Mutating a nanobody against a phage head closure protein

The target is the phage head closure protein of Epibacterium ulvae.

Target sequence: MHLIERVEFHSPLEERDRLGGRKPRWNSEFPTRAAFQYLRGGEKVLAGRIAGTQTLIATIRKSDLSDGVENSWMMLDRATGKEYAIRGIEPNRDKPRQYLDILCETVT

Starting nanobody, numbered sequentially like the target: QVQLVESGGGLVQAEGSLRLSCLVSGDVSDLYVLGWYRQAPGKQREFVARILDTDVTKYADSVRGRFTISKDNSKKTLYLQMGSLQPEDTAVYYCRLESDGDYWGQGTQVTVSS

Computed backbone of the complex, before any changes:
Amino acid sequence: MHLIERVEFHSPLEERDRLGGRKPRWNSEFPTRAAFQYLRGGEKVLAGRIAGTQTLIATIRKSDLSDGVENSWMMLDRATGKEYAIRGIEPNRDKPRQYLDILCETVT
Amino acid sequence: QVQLVESGGGLVQAEGSLRLSCLVSGDVSDLYVLGWYRQAPGKQREFVARILDTDVTKYADSVRGRFTISKDNSKKTLYLQMGSLQPEDTAVYYCRLESDGDYWGQGTQVTVSS
């Protein structure tokens, strides 16, 4: 498995603006390497959706840092600046003690 | 090949100070997550501190305010400044790098006498 992609995981952080309103922000938690598997079959999905949404599986190494990732978090691709919503987190099918699979979808 | 070598351990009296260093050598371009862990006799290895490549830091509650983690990217060196040392800080201290892989040093002994 080749972890060539450079990503960063962010947890949600709530801040208030000067007027006391809620201002959602991200807290940078940790960077890591990832392998992307772009999901195919999106032609049927894209037909019913706005163009530009992309779904992928990001495989990352299990660690005390990555075990803390939650569905409310966001994954940032450091190379492109693209942000991904996290839709699911599962142990890797082939190497469940070593890797996590993270189902990601772009936030347009 | 990546190697991590700790130094600066030793014997120190309670309330004393030590500074640990960890030299990262080998073919590694990304120093994403650098950290210190420790293992006391008969205990599991525990987190002490980490610093991200963005310089964001985190500390275990037991060392917050007493220990300071830092790095020098040009020297590929991680530091741990330990102050107000207590006997319960006695342990082998390990350097860790999480990057394209997960790398550990061999450890350096810190002994705090009362």

All structures and outcomes here come from computation, not from measurement.

The first variant has aspartate in place of binder Ser29, which grazes target Arg6 and Arg33, and threonine in place of Val56, which has no steady contact. Predicted affinity increases, and this becomes the baseline. Asp29 forms a salt bridge with Arg6 while Thr56 stays free, so charge pairing is the likelier contributor.

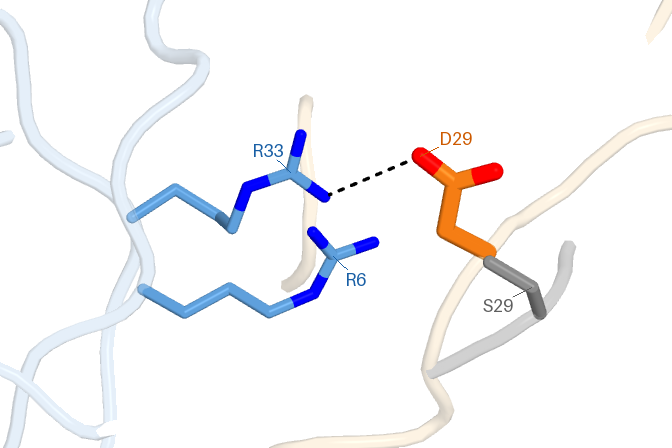
Aspartate (new, orange) in place of Ser29 (old, gray), with target Arg6 and Arg33 (blue). These views use one predicted model apiece and draw its polar contacts as dashes; the text goes by what most predictions agree on, which may be fewer bonds.

Next, serine replaces binder Arg50, which lies against target Leu65, and tyrosine replaces Leu52, which rests on target Phe30. The calculation strongly disfavors the pair. The nanobody shifts, Ser50 has no steady partner, and Tyr52 meets target Pro31. New polar contacts form elsewhere, but binder Val33 also leaves Leu65, so lost nonpolar packing may outweigh them.

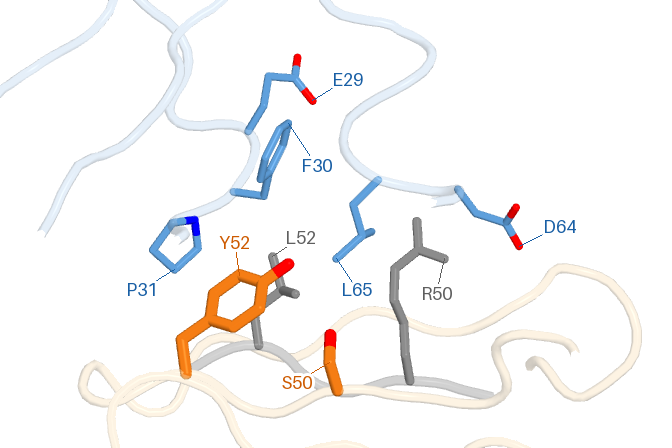
Serine at 50 and tyrosine at 52, with target Phe30, Pro31 and Leu65.

Binder Tyr32 covers target Pro31, Thr32 and Arg33, while Ser99 only brushes Arg33. Valine in place of Tyr32 and leucine in place of Ser99 are predicted to diminish binding sharply. No reliable pose emerges. Valine may be too small to cover the same surface.

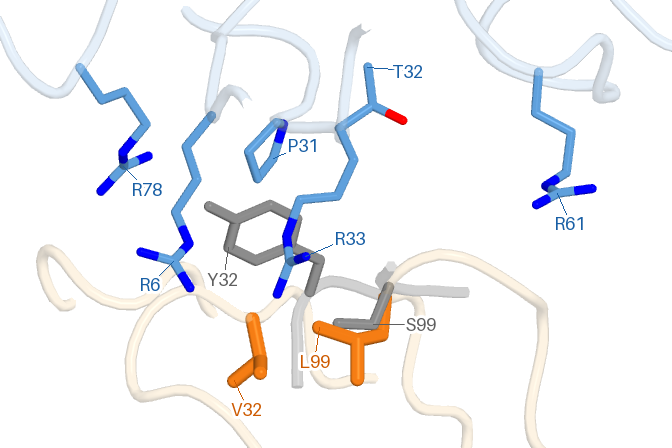
Valine at 32 and leucine at 99, with target Pro31, Thr32 and Arg33.

Another variant puts serine at binder 32 and tryptophan at 99, with alanine in place of Val33, which touches target Leu65. It is predicted to bind far worse, and the baseline stands. Its placement is uncertain, but shrinking two neighboring side chains plausibly strips away packing.

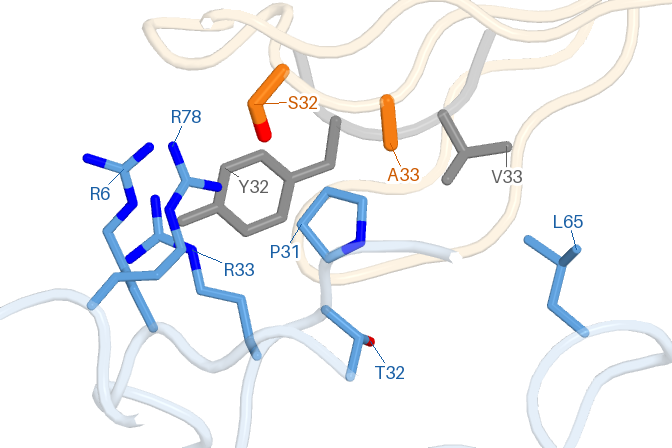
Serine at 32 and alanine at 33, with target Pro31, Arg33 and Leu65.

Phenylalanine in place of binder Asp53 removes a salt bridge to target Arg78, and isoleucine replaces Val28, which has no steady contact. The pair is expected to enhance affinity and is carried forward. Phe53 lies against target Pro31 and Arg78, while Ile28 remains free. The pose shifts, with binder Leu31 settling onto target Arg6, Pro31 and Thr32 as Tyr32 withdraws. This repacking may explain the gain.

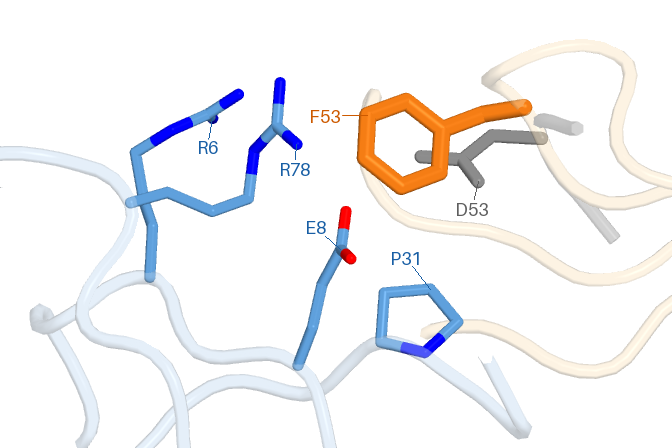
Phenylalanine in place of Asp53, with target Pro31 and Arg78.

Aspartate now returns in place of binder Phe53, giving up that ring's packing. Serine replaces Thr54, which skims target Glu8 and Arg78, and threonine replaces Asp100, which skims target Arg61. Predicted affinity increases greatly, and all three join the baseline. Asp53 regains its salt bridge with Arg78, while Ser54 and Thr100 remain marginal. The charge pair may suit the rearranged interface, although no variant isolates its share.

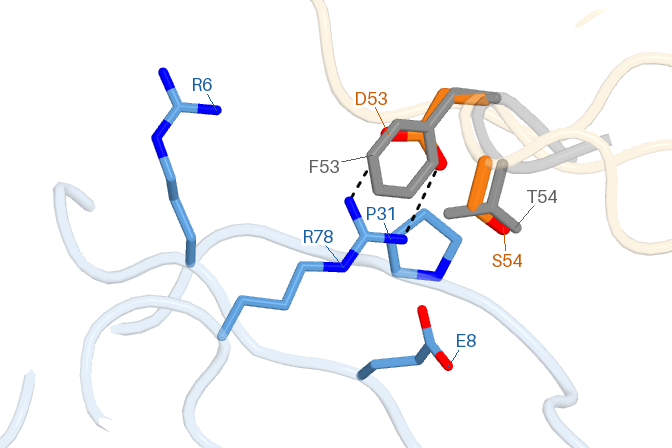
Aspartate at 53 and serine at 54, with target Glu8 and Arg78.

The following variant has serine in place of binder Asp53, the partner of target Arg78. Leucine replaces Tyr32, now only brushing target Pro31, and arginine replaces Ser99, now without steady contact. It is strongly disfavored by the calculation, with no dependable pose. Losing the salt bridge and adding positive charge toward an arginine-rich surface could both hurt.

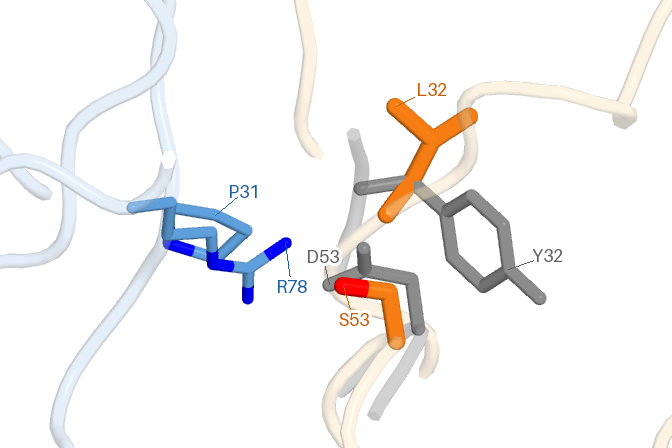
Serine at 53 and leucine at 32, overlaid on the baseline pose with target Pro31 and Arg78.

In the baseline, binder Asp29 pairs with target Arg33, Leu52 lies along target Ser28 through Pro31, and Arg96 pairs with target Asp64. Lysine, serine and alanine in their respective places are predicted to diminish binding greatly. Both salt bridges vanish, and Ser52 reaches only Pro31. Any of these losses could matter.

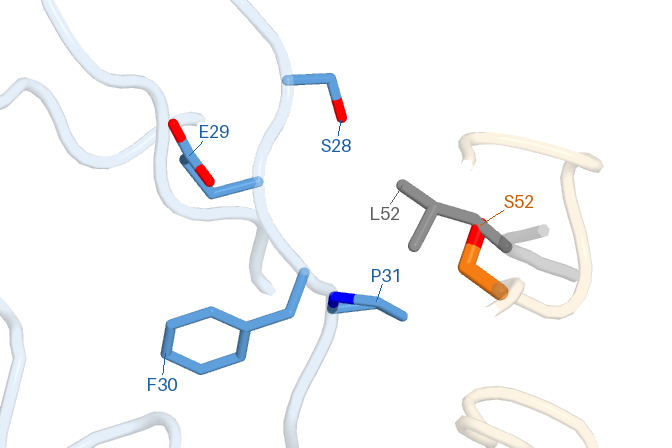
Serine in place of Leu52, with target Ser28 through Pro31.

Binder Arg50 now hydrogen-bonds to the backbone of target Ser28, and Asp102 sits near the like-charged target Asp64. With methionine in place of Arg50 and glutamate in place of Asp102, predicted affinity decreases steeply. The pose is unresolved, but methionine's side chain cannot donate that hydrogen bond, and glutamate keeps the negative charge.

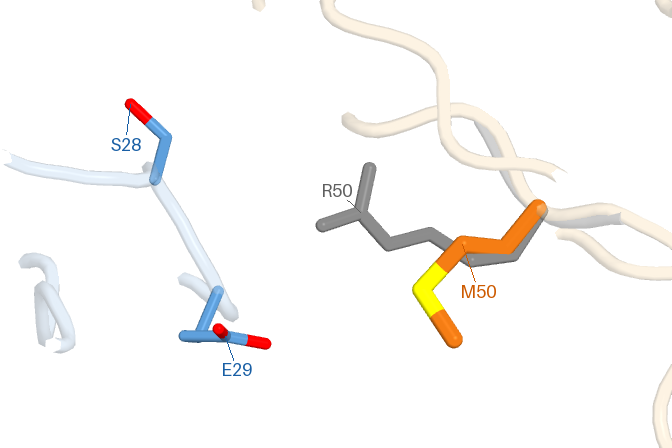
Methionine in place of Arg50, overlaid on the baseline pose with target Ser28 and Glu29.

Isoleucine is then tried in place of binder Asp29, the partner of target Arg33, with tryptophan in place of Leu31, which nestles against target Arg6, Pro31, Thr32 and Arg33. The variant is predicted to bind much worse. Ile29 merely grazes Arg33 and Trp31 holds no steady contact, suggesting that the large ring does not fit where leucine did.

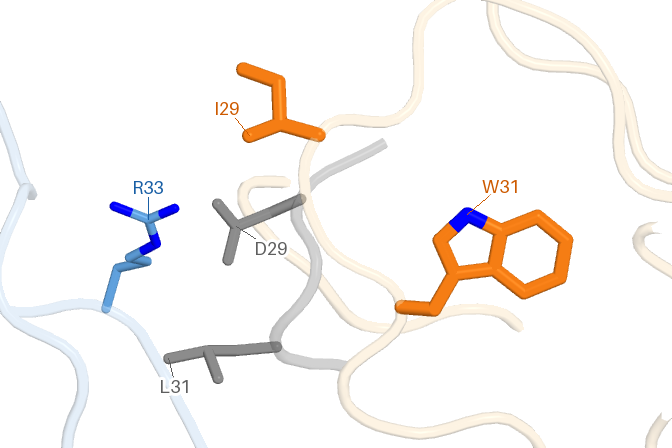
Isoleucine at 29 and tryptophan at 31, with target Arg33 and the baseline binder overlaid on the new pose.

Glycine in place of binder Leu52 removes the side chain lining target Ser28 through Pro31, and tyrosine in place of Asp53 removes the charge facing target Arg78. These mutations are expected to reduce affinity severely. No trustworthy pose results, perhaps because two adjacent anchors go at once.

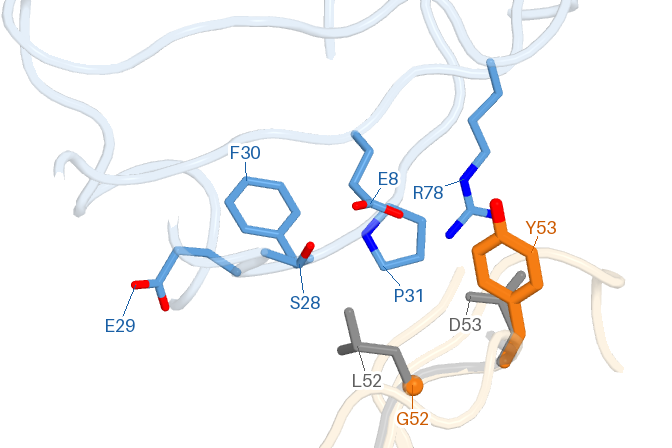
Glycine at 52 and tyrosine at 53, overlaid on the baseline pose with target Phe30, Pro31 and Arg78.

Methionine in place of binder Ser54, at the fringe of target Glu8 and Arg78, accompanies glutamate in place of Asp102, near target Asp64. Predicted affinity decreases markedly. Met54 just reaches Arg78, Glu102 has no steady partner, and binder Leu52 loses target Ser28. These modest changes do not explain so large a drop.

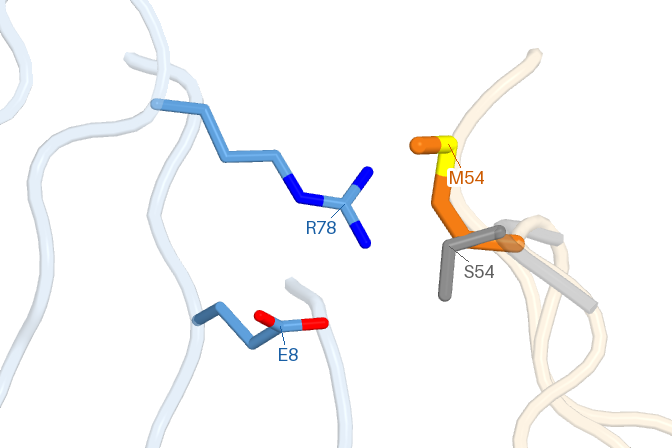
Methionine in place of Ser54, with target Glu8 and Arg78.

Phenylalanine replaces both binder Tyr32, which brushes target Pro31, and Asp53, which pairs with target Arg78. Tyrosine replaces Glu98, which leans on target Leu65. The calculation heavily disfavors this combination and leaves its pose uncertain. Phe53 belonged to an earlier improvement, so its effect may depend on its surroundings, or the other mutations may be responsible.

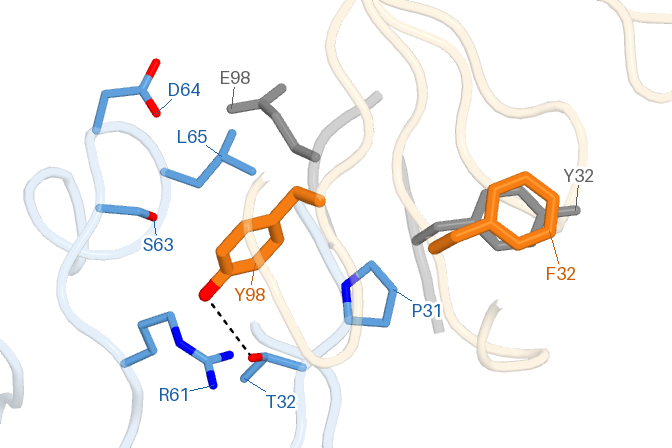
Tyrosine at 98 and phenylalanine at 32, with target Pro31 and Leu65.

Glutamine in place of binder Arg50, the donor to target Ser28, comes with leucine in place of Asp53, the partner of target Arg78. The pair is predicted to diminish binding sharply, and no credible pose is found. Glutamine may be too short to reach the backbone, and leucine cannot form a salt bridge.

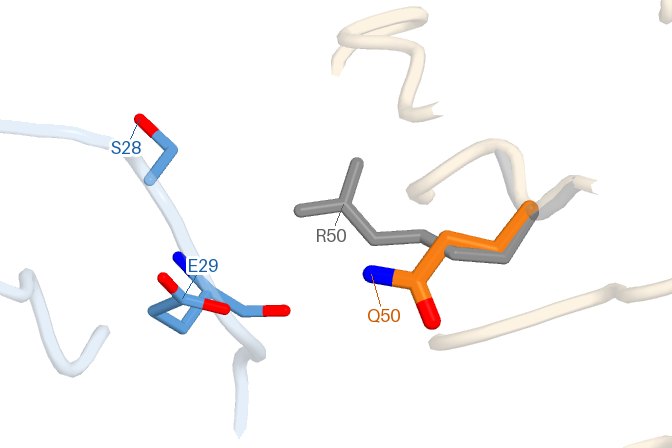
Glutamine in place of Arg50, overlaid on the baseline pose with target Ser28 and Glu29.

Phenylalanine takes the place of binder Leu31, against target Arg6 and Pro31 through Arg33, and threonine replaces the unengaged Ser99. This variant is predicted to bind worse. Phe31 keeps those contacts except Arg6, Thr99 stays free, and binder Asp29 loses its salt bridge to Arg33. The ring may disturb the neighboring charge pair.

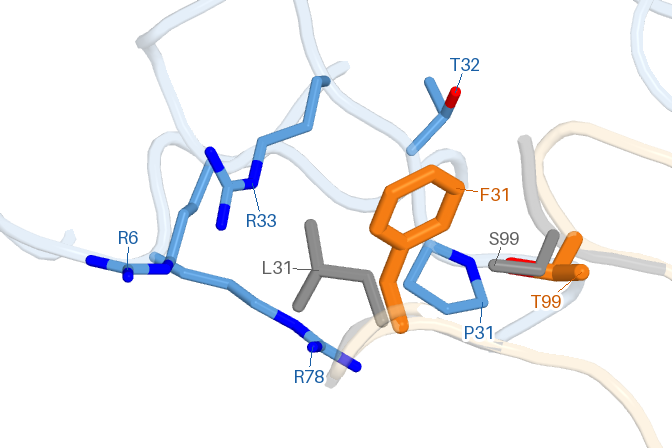
Phenylalanine at 31 and threonine at 99, with target Arg6, Pro31 and Arg33.

Serine in place of the same binder Leu31 is combined with phenylalanine in place of Leu52, which spans target Ser28 through Pro31. They are expected to reduce affinity substantially, leaving the baseline unchanged. Ser31 retains only target Arg33, and Phe52 misses Ser28. Leucine's size and shape seem to suit both sites better.

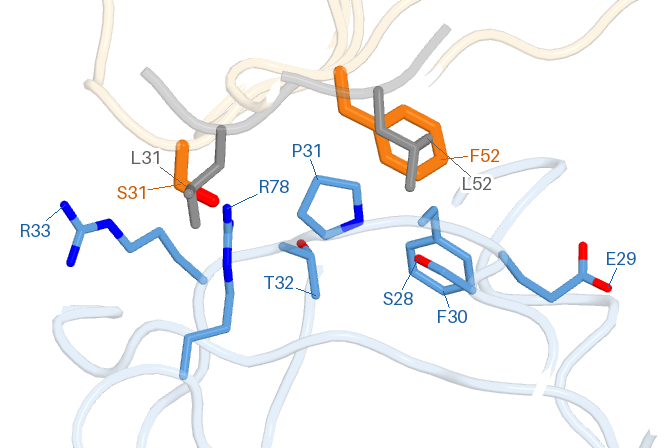
Serine at 31 and phenylalanine at 52, with target Ser28 through Arg33.

The best design carries Ile28, Asp29, Ser54, Thr56 and Thr100, with its original Asp53 restored. It is predicted to bind far better than the starting nanobody, with a confidently modelled interface.

Final sequence: QVQLVESGGGLVQAEGSLRLSCLVSGDIDDLYVLGWYRQAPGKQREFVARILDSDTTKYADSVRGRFTISKDNSKKTLYLQMGSLQPEDTAVYYCRLESTGDYWGQGTQVTVSS

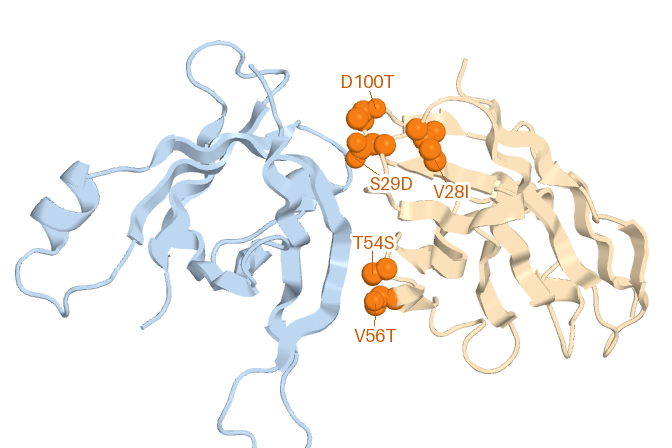
The final complex, with the target pale blue, the binder pale orange and side chains that differ from the start as orange spheres.

The predictions favor aliphatic packing surrounded by complementary charges. Binder Leu31 and Leu52 flank target Pro31 and together cover Ser28 through Arg33, while binder Val33 meets target Phe30 and Leu65. Acidic side chains suit the target's arginines, with binder Asp29 facing Arg33, Asp30 facing Arg6 and Arg33, and Asp53 facing Arg78. Long basic side chains serve elsewhere, with binder Lys58 pairing with target Glu29, Arg96 with target Asp64, and Arg50 reaching the backbone of target Ser28.

The calculations argue against shrinking either leucine or making it aromatic, removing the acid at binder 29, and replacing Arg50 or Tyr32. Variants with glutamate at 102 are also disfavored. Because every variant combines mutations, these preferences are inferences from recurring patterns rather than isolated effects.